Target: tropomyosin from Colocasia esculenta (possibly one domain of it), sequence MGQVDMTGEIASLRALLHSAVQDREIARREMEQLRAELAGVRRAQAGASSSRAAVEGSQSDLEDWLESALGRAEEAKAELTESVTELRTATARVAQLQEETEMVAAERDRLRTQVEELTRELALLRTQGPVADQAELTRLRTELVVQ
Starting binder: a 65-residue minibinder, sequence SRDDRKIRLIEAFIEVFDLEDEVLDEIDDVLDDGEDSPEALRRVEDLIEDSRDREQRIYEDALDA

Co-folded model of the target and the binder:
Amino acid sequence: MGQVDMTGEIASLRALLHSAVQDREIARREMEQLRAELAGVRRAQAGASSSRAAVEGSQSDLEDWLESALGRAEEAKAELTESVTELRTATARVAQLQEETEMVAAERDRLRTQVEELTRELALLRTQGPVADQAELTRLRTELVVQ
Amino acid sequence: SRDDRKIRLIEAFIEVFDLEDEVLDEIDDVLDDGEDSPEALRRVEDLIEDSRDREQRIYEDALDA
């Protein structure tokens, strides 16, 4: 009962993992789309390098796409990074609680051993005490008779 | 050029995403296999820390090129 309940903390960790997996799936679709768009841009650049007029005609569209794509990439990556950061924080908290629980268990075990040792010493003293008391009585009895 | 630099940045973001995607798969595997043991949780922390270092290098390479 004095131990921290790890079940709730572990459940929270798995919930954060599930949330990060959901964020990954959304971001994956966006990154796959960006990767495909980028491949098209690179093909257009290769074709345009063989035609000066095509390069000039597509430059404004390329700049518009680059601004949009950069923002989309940053946003998708930032959301996943935030979810992974929350996961790391939760993992560190669970690890810390486990370490604290181990320390408390070790202290409990040490105290239990100490109680067991004291109990054994008390039992030995009771055994030695009755024998010592009997020897004392025997000695006193002997002294009374010799008178 | 300016356009080339923006393309390199977009490529770096995609590469970092691929790295985080792989790291999440590894974390999922560790937690499924390790059943949330102390050793499994320490491995998860290490995986996340290693990914942060690798991500930083990806950004630095893209910005220096």

Every structure and every outcome described here is computed from predicted models; nothing has been measured.

## Trial 1: Ile10Leu and Phe13Arg

Both edits fall in the binder's helix 1. Ile10 packs on the target's Trp65, Ala69 and Leu70, while Phe13 lies against Leu70, Ala73, Glu74 and the chain of Lys77. The pair, compared with the current lead, is predicted to preserve affinity for the target, so neither edit is carried forward. Leu10 keeps all three of its predecessor's contacts. Arg13 packs on Leu70, hydrogen-bonds to that residue's backbone and forms a salt bridge with Glu74. The new charge pairing probably makes up for the lost aromatic surface.

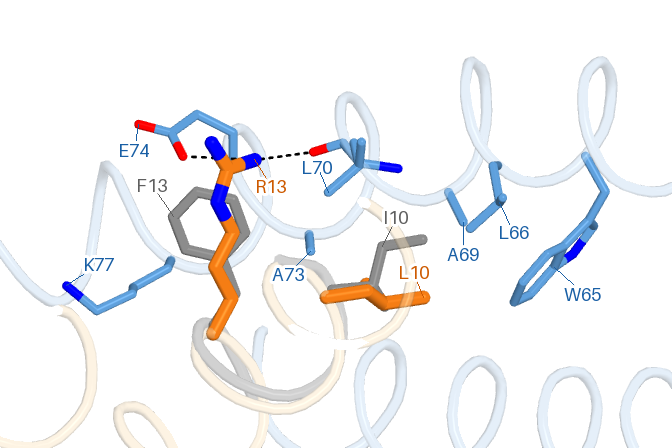
Ile10Leu and Phe13Arg beside target residues Trp65, Leu70, Glu74 and Lys77, with the old side chains gray, the new ones orange and the target blue. These views use one predicted model apiece and draw its polar contacts as dashes; some don't hold up in repeat predictions, and the text doesn't count them.

## Trial 2: Ile48Leu and Glu55Gln

These edits are in helix 2. Ile48 packs on the target's Val84 and Arg88; Glu55 has no steady partner on the target. The double variant is modelled as engaging the target about as strongly as the current lead does, and the lead is unchanged. Leu48 keeps Arg88 but loses Val84, and Gln55 makes only slight contact with Lys77. Leucine is as greasy as isoleucine and of equal size, which likely explains why so little changes.

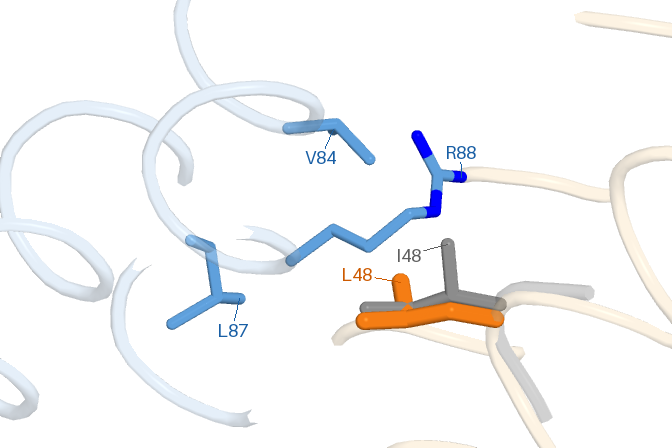
Ile48Leu near target residues Val84, Leu87 and Arg88.

## Trial 3: Asp21Arg

Asp21, in helix 1, packs on the target's Arg24 and forms salt bridges with both Arg24 and Arg28. Judged against the current lead, the Asp21Arg variant's predicted hold on the target is looser, and the edit is dropped. The model gives Arg21 no reliable position, so its contacts cannot be described. A positive charge placed near two target arginines would be expected to repel them, where aspartate attracts them.

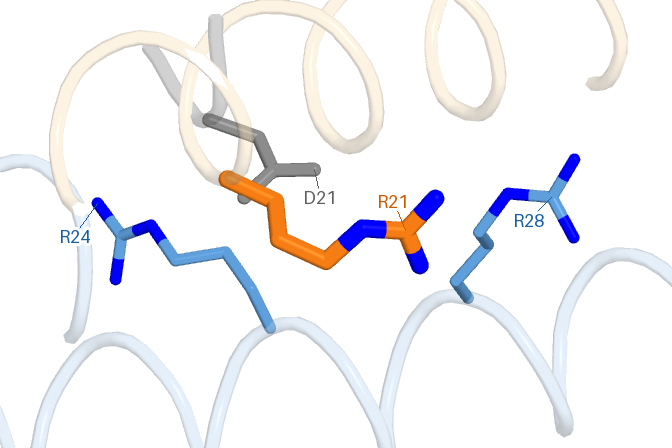
Asp21Arg facing target residues Arg24 and Arg28.

## Trial 4: Tyr59Phe

Tyr59, in helix 2, packs on the target's Lys77 and hydrogen-bonds to it. Tyr59Phe, compared with the current lead, is predicted to enhance affinity for the target, and it is carried forward. Phe59 itself has no steady contact with the target. Elsewhere, the backbone of Asp21 gains a hydrogen bond to Arg24, Asp28 packs on Leu17, and the side chain of Glu45 hydrogen-bonds to the backbone of Ala92. The edit removes only a hydroxyl, and the local contacts do not explain the gain.

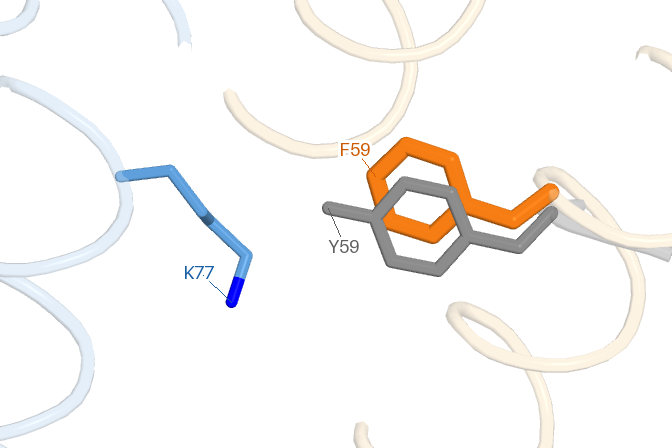
Tyr59Phe near target residue Lys77.

## Trial 5: Ile14Phe and Glu20Ile

Both residues are in helix 1. Ile14 packs on the target's Met31, Leu34 and Arg35, and Glu20 packs on Leu80. The double variant is predicted to engage the target more strongly than the current lead does, so both edits are carried forward. Phe14 and Ile20 touch the same target residues as before, while a few contacts elsewhere are lost. A likely reason is that both edits add nonpolar surface beside nonpolar target residues, though the trial does not show how much each contributes.

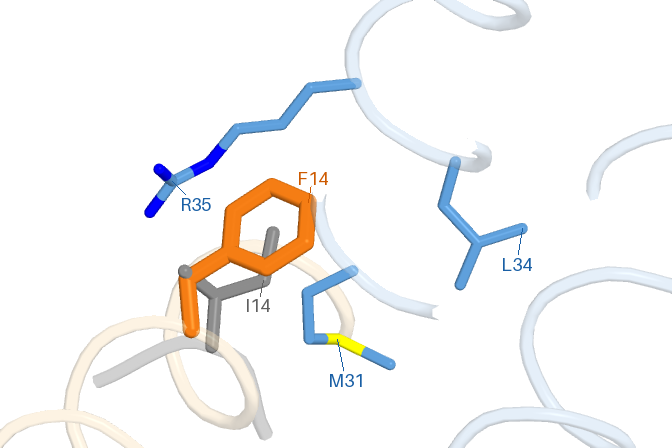
Ile14Phe against target residues Met31, Leu34 and Arg35.

## Trial 6: Ile27Val

Ile27, in helix 1, packs on the target's Leu17 and Leu87. Judged against the current lead, the Ile27Val variant's predicted hold on the target is neither firmer nor looser, and the lead stands. Val27 only grazes the two leucines, as expected of a shorter side chain. Elsewhere, the target's Arg42 is no longer left with Glu11 alone, since binder Arg42 now packs on Ala95, while Asp28 loses a salt bridge with target Arg14.

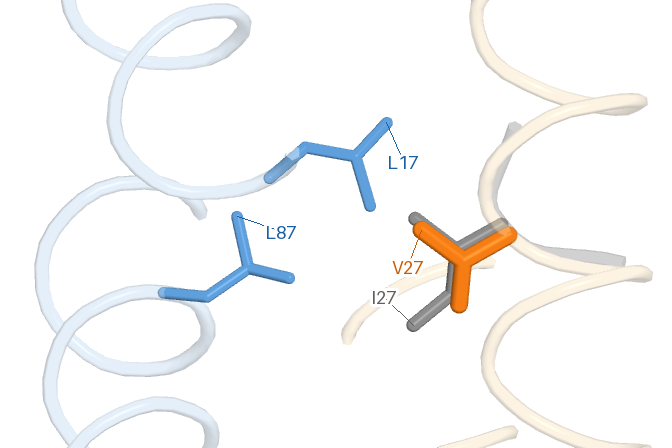
Ile27Val near target residues Leu17 and Leu87.

## Trial 7: Asp21Asn and Glu55Arg

In the current lead, Asp21 of helix 1 packs on the target's Arg24 and forms a salt bridge with Arg28, while Glu55 of helix 2 forms a salt bridge with Lys77. The two edits together, compared with the current lead, are predicted to reduce affinity for the target by a large margin, and neither is kept. Neither new side chain has a dependable position in the model. The pair removes two negative charges facing basic target residues and adds a positive one, a probable cause, but the two effects cannot be separated.

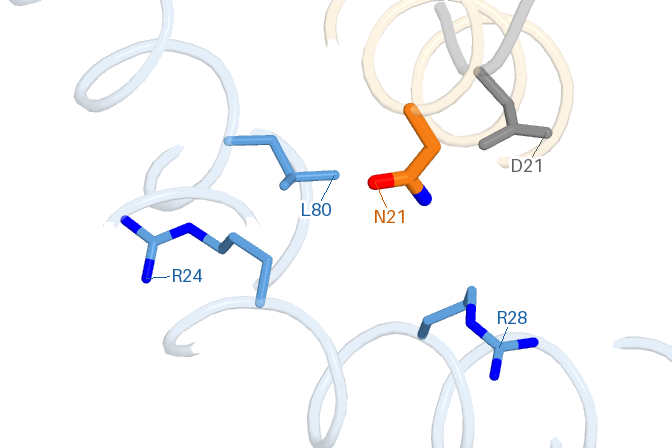
Asp21Asn near target residues Arg24, Arg28 and Leu80.

## Trial 8: Leu41Gly and Ile48Phe

Both positions are in helix 2. Leu41 packs on the target's Thr91, Val94 and Ala95; Ile48 packs on Val84, Leu87 and Arg88. The double variant is modelled as engaging the target less strongly than the current lead does, and the lead stays as it was. Gly41 has only a backbone hydrogen bond to Gln98, while Phe48 keeps the isoleucine's contacts and adds Thr91. Losing the whole leucine side chain is the likelier cause, though Phe48 is not cleared.

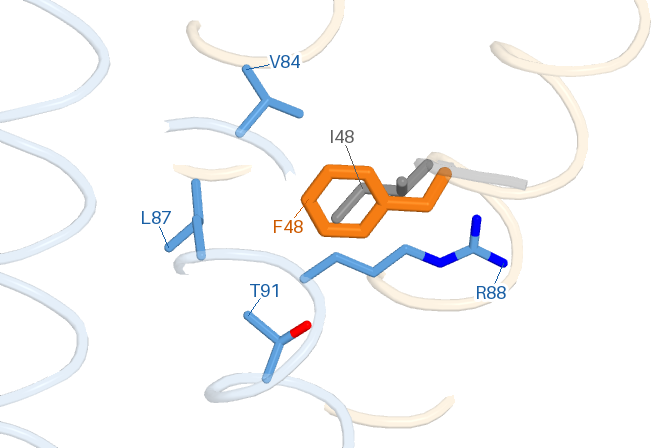
Ile48Phe among target residues Val84, Leu87, Arg88 and Thr91.

## Trial 9: Asp36Val and Glu49Asp

Asp36, in the loop between the helices, packs on the target's Ile10 and makes a backbone hydrogen bond to Gln98. Glu49, in helix 2, packs on Arg88 and forms a salt bridge with it. Judged against the current lead, the double variant's predicted hold on the target is firmer, and both edits are carried forward. Val36 keeps both of the old contacts, and Asp49 keeps the salt bridge but not the packing. Leu31 now packs on Leu13 and Leu17, while Asp28 and Asp32 lose salt bridges with Arg14. Valine probably suits Ile10 better than a charged side chain does, but neither edit is tested alone.

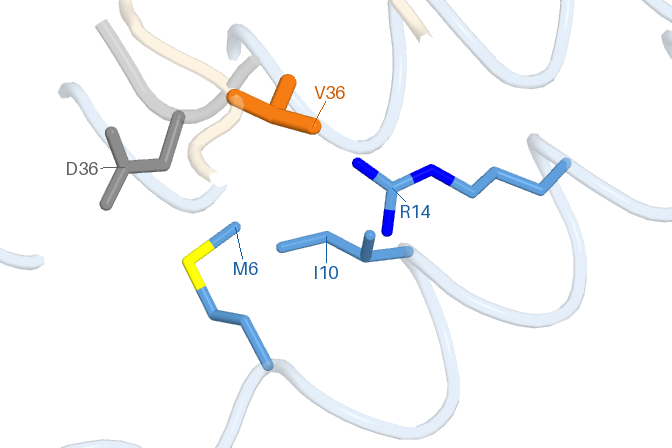
Asp36Val near target residues Met6, Ile10 and Arg14.

## Trial 10: Phe13Tyr

Phe13, in helix 1, packs on the target's Ala73, Glu74 and Lys77. Phe13Tyr, compared with the current lead, is predicted to preserve affinity for the target, and the edit is not adopted. Tyr13 packs on the same three residues. It keeps the aromatic ring, and the added hydroxyl makes no recorded contact of its own, which fits the flat result.

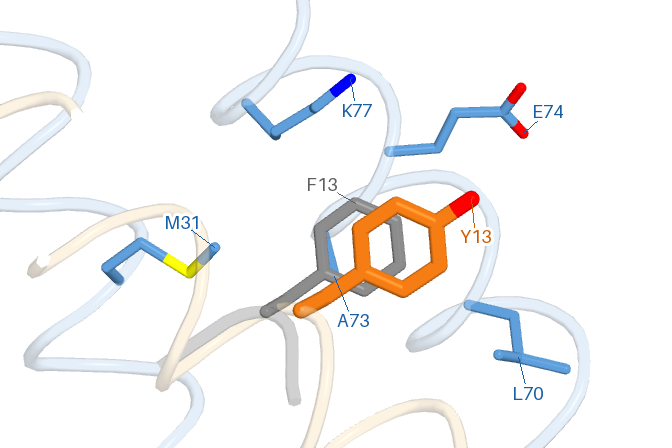
Phe13Tyr against target residues Leu70, Ala73, Glu74 and Lys77.

## Trial 11: Ser37Thr and Glu45Arg

Ser37, in the loop, lightly touches the target's Gln98. Glu45, in helix 2, packs on Arg88 and Thr91 and forms a salt bridge with Arg88. The double variant is predicted to engage the target about as strongly as the current lead does, so the lead is unchanged. Thr37 touches Gln98 just as lightly, and Arg45 makes only slight contact with Arg88 and Thr91. The salt bridge is gone at no visible cost, perhaps because Asp49 also pairs with Arg88.

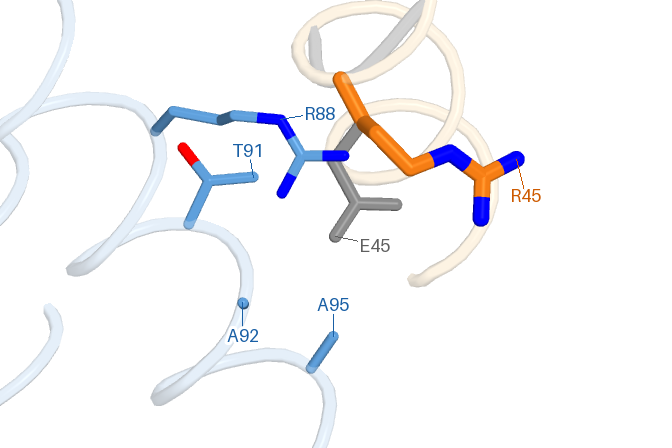
Glu45Arg near target residues Arg88, Thr91, Ala92 and Ala95.

## Trial 12: Asp3Arg and Ile7Leu

Both edits are near the start of helix 1. Asp3 packs on the target's Leu66 and lies close to the like-charged Glu63; Ile7 also packs on Leu66. Judged against the current lead, the double variant's predicted hold on the target is neither firmer nor looser, and neither edit is carried forward. Arg3 packs on Leu62 instead, and Leu7 keeps Leu66. Removing the like charge near Glu63 might be expected to help, but Ile10 loses its packing on Trp65 and Leu66, which may offset it.

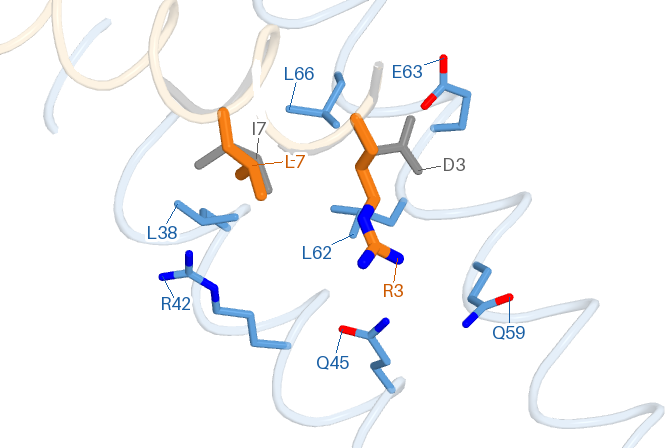
Asp3Arg and Ile7Leu near target residues Leu62, Glu63 and Leu66.

## Trial 13: Leu63Ala

Leu63, near the end of helix 2, has no steady contact with the target. Leu63Ala, compared with the current lead, is predicted to preserve affinity for the target, and the lead stands. Ala63 has no steady contact either, so a smaller side chain here likely has little to lose at the interface.

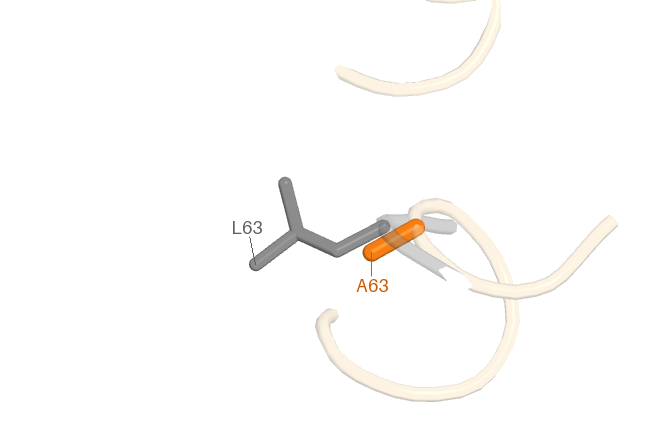
Leu63Ala, with no target residue close enough to be drawn.

## Trial 14: Lys6Val and Ile48Tyr

Lys6, in helix 1, packs on the target's Leu66 and Leu70. Ile48, in helix 2, packs on Val84, Leu87 and Arg88. The double variant is modelled as engaging the target far less strongly than the current lead does, and both edits are dropped. Val6 packs on Trp65 and Leu66; Tyr48 keeps Val84 and Arg88 but loses Leu87. The binder also shifts on the target, so the drop cannot be assigned to either edit. The larger, more polar tyrosine may fit poorly beside Leu87.

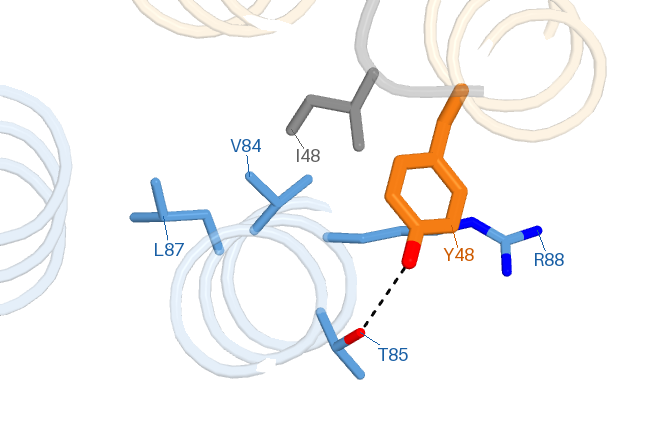
Ile48Tyr near target residues Val84, Thr85, Leu87 and Arg88.

## Trial 15: Asp18Gln and Val36Ile

Asp18, in helix 1, forms a salt bridge with the target's Arg35. Val36, in the loop, packs on Ile10 and makes a backbone hydrogen bond to Gln98. Judged against the current lead, the double variant's predicted hold on the target is neither firmer nor looser, and the lead is unchanged. Gln18 has no steady contact, as expected once the charge is gone. Ile36 keeps the backbone hydrogen bond but packs on Arg14 instead of Ile10.

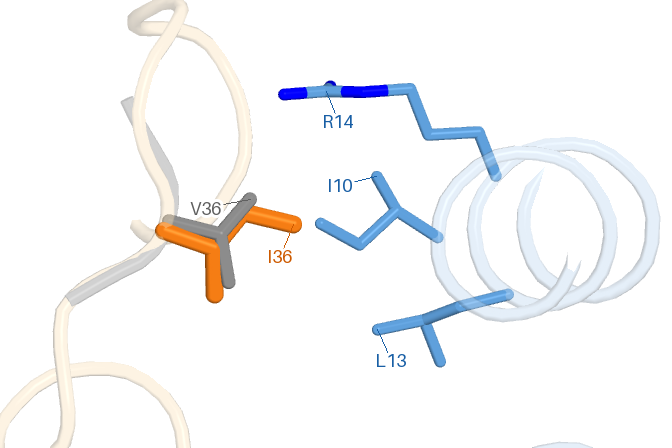
Val36Ile near target residues Ile10, Leu13 and Arg14.

## Trial 16: Ile27Leu and Glu45Trp

Ile27, in helix 1, packs on the target's Leu17 and Leu87. Glu45, in helix 2, packs on Arg88 and Thr91 and forms a salt bridge with Arg88. The two edits, compared with the current lead, are predicted to reduce affinity for the target by a large margin, and neither is kept. Leu27 only brushes its two leucines. Trp45 packs on Arg88, Thr91 and Ala92 without the salt bridge. That loss alone is a weak explanation, since Arg45 also lacks it; tryptophan's bulk may matter, but Ile27Leu could contribute.

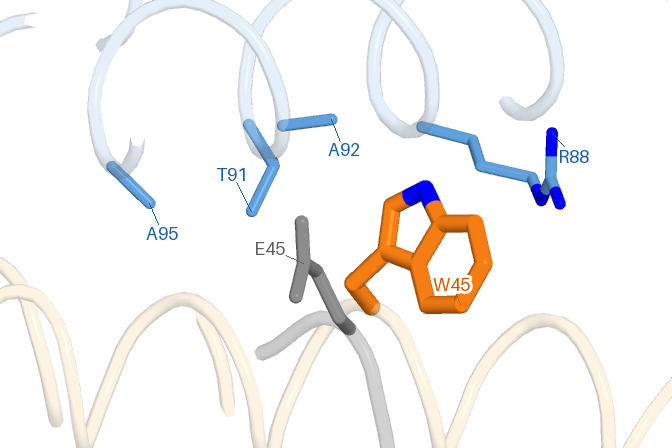
Glu45Trp among target residues Arg88, Thr91, Ala92 and Ala95.

## Trial 17: Leu24Tyr and Ile27Phe

Both edits are in helix 1. Leu24 packs on the target's Ala20 and Arg24, and Ile27 on Leu17 and Leu87. The double variant is predicted to engage the target far less strongly than the current lead does, and the lead stays in place. Tyr24 adds Val84 to the old contacts, while Phe27 exchanges Leu17 for Leu13. Two larger aromatic side chains may crowd this stretch, and contacts are lost elsewhere, including Val36 with Ile10.

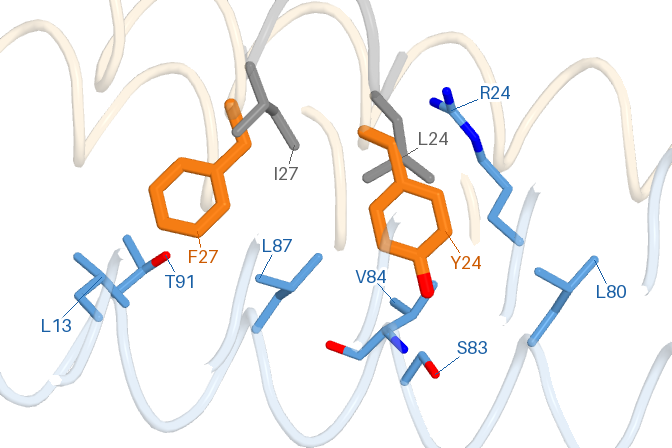
Leu24Tyr and Ile27Phe near target residues Leu13, Arg24, Val84 and Leu87.

## Trial 18: Asp28Gln

Asp28, in helix 1, packs on the target's Leu17. Judged against the current lead, the Asp28Gln variant's predicted hold on the target is neither firmer nor looser, and the edit is not adopted. Gln28 packs on Leu17 as well, so the negative charge appears dispensable here.

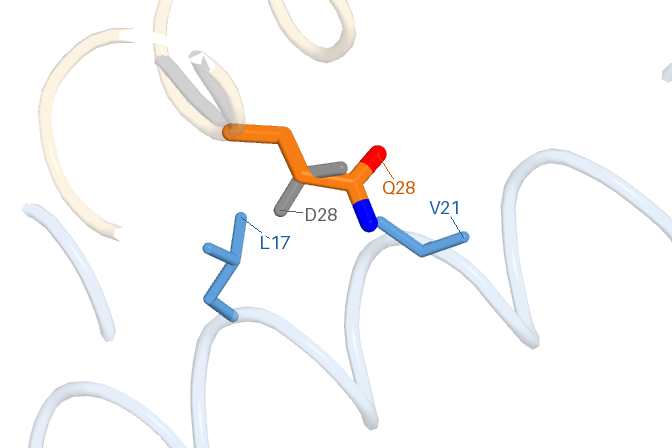
Asp28Gln near target residues Leu17 and Val21.

## The final design

The overall best is the lead from trial 9, which carries Ile14Phe, Glu20Ile, Asp36Val, Glu49Asp and Tyr59Phe and is predicted to bind far better than the starting design: SRDDRKIRLIEAFFEVFDLIDEVLDEIDDVLDDGEVSPEALRRVEDLIDDSRDREQRIFEDALDA

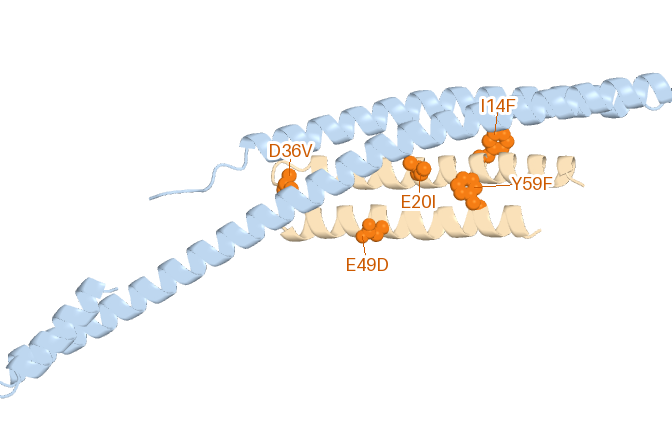
The whole final complex, with the target pale blue, the binder pale orange and the side chains that differ from the start shown as orange spheres.

## What this target wants from a binder

The predictions favor a nonpolar face on helix 1. Phe14 suits Met31, Leu34 and the chain of Arg35, and Ile20 suits Leu80, though the two were tested only together. Position 27 accepts valine; leucine and phenylalanine there appear only in losing pairs. Position 13 is tolerant, taking tyrosine alone or arginine alongside Ile10Leu.

Negative charge matters most at position 21, facing Arg24 and Arg28. Arginine there loses on its own, and asparagine loses heavily together with Glu55Arg. Other charges look less critical: Asp28 can become glutamine, and Asp18 and Glu45 each lose a salt bridge in pairs that hold steady.

On helix 2, the predictions favor keeping Leu41 against Thr91, Val94 and Ala95, and a compact nonpolar residue at 48. Leucine is tolerated there alongside Glu55Gln, while phenylalanine and tyrosine occur only in losing pairs. Valine at loop position 36, near Ile10, is part of a winning pair. Phenylalanine at 59 helps alone, for reasons the contacts leave open.

What to avoid, then, is positive charge facing the target's arginines at position 21, loss of the side chain at 41, and, more tentatively, bulky aromatics at 24, 27, 45 and 48.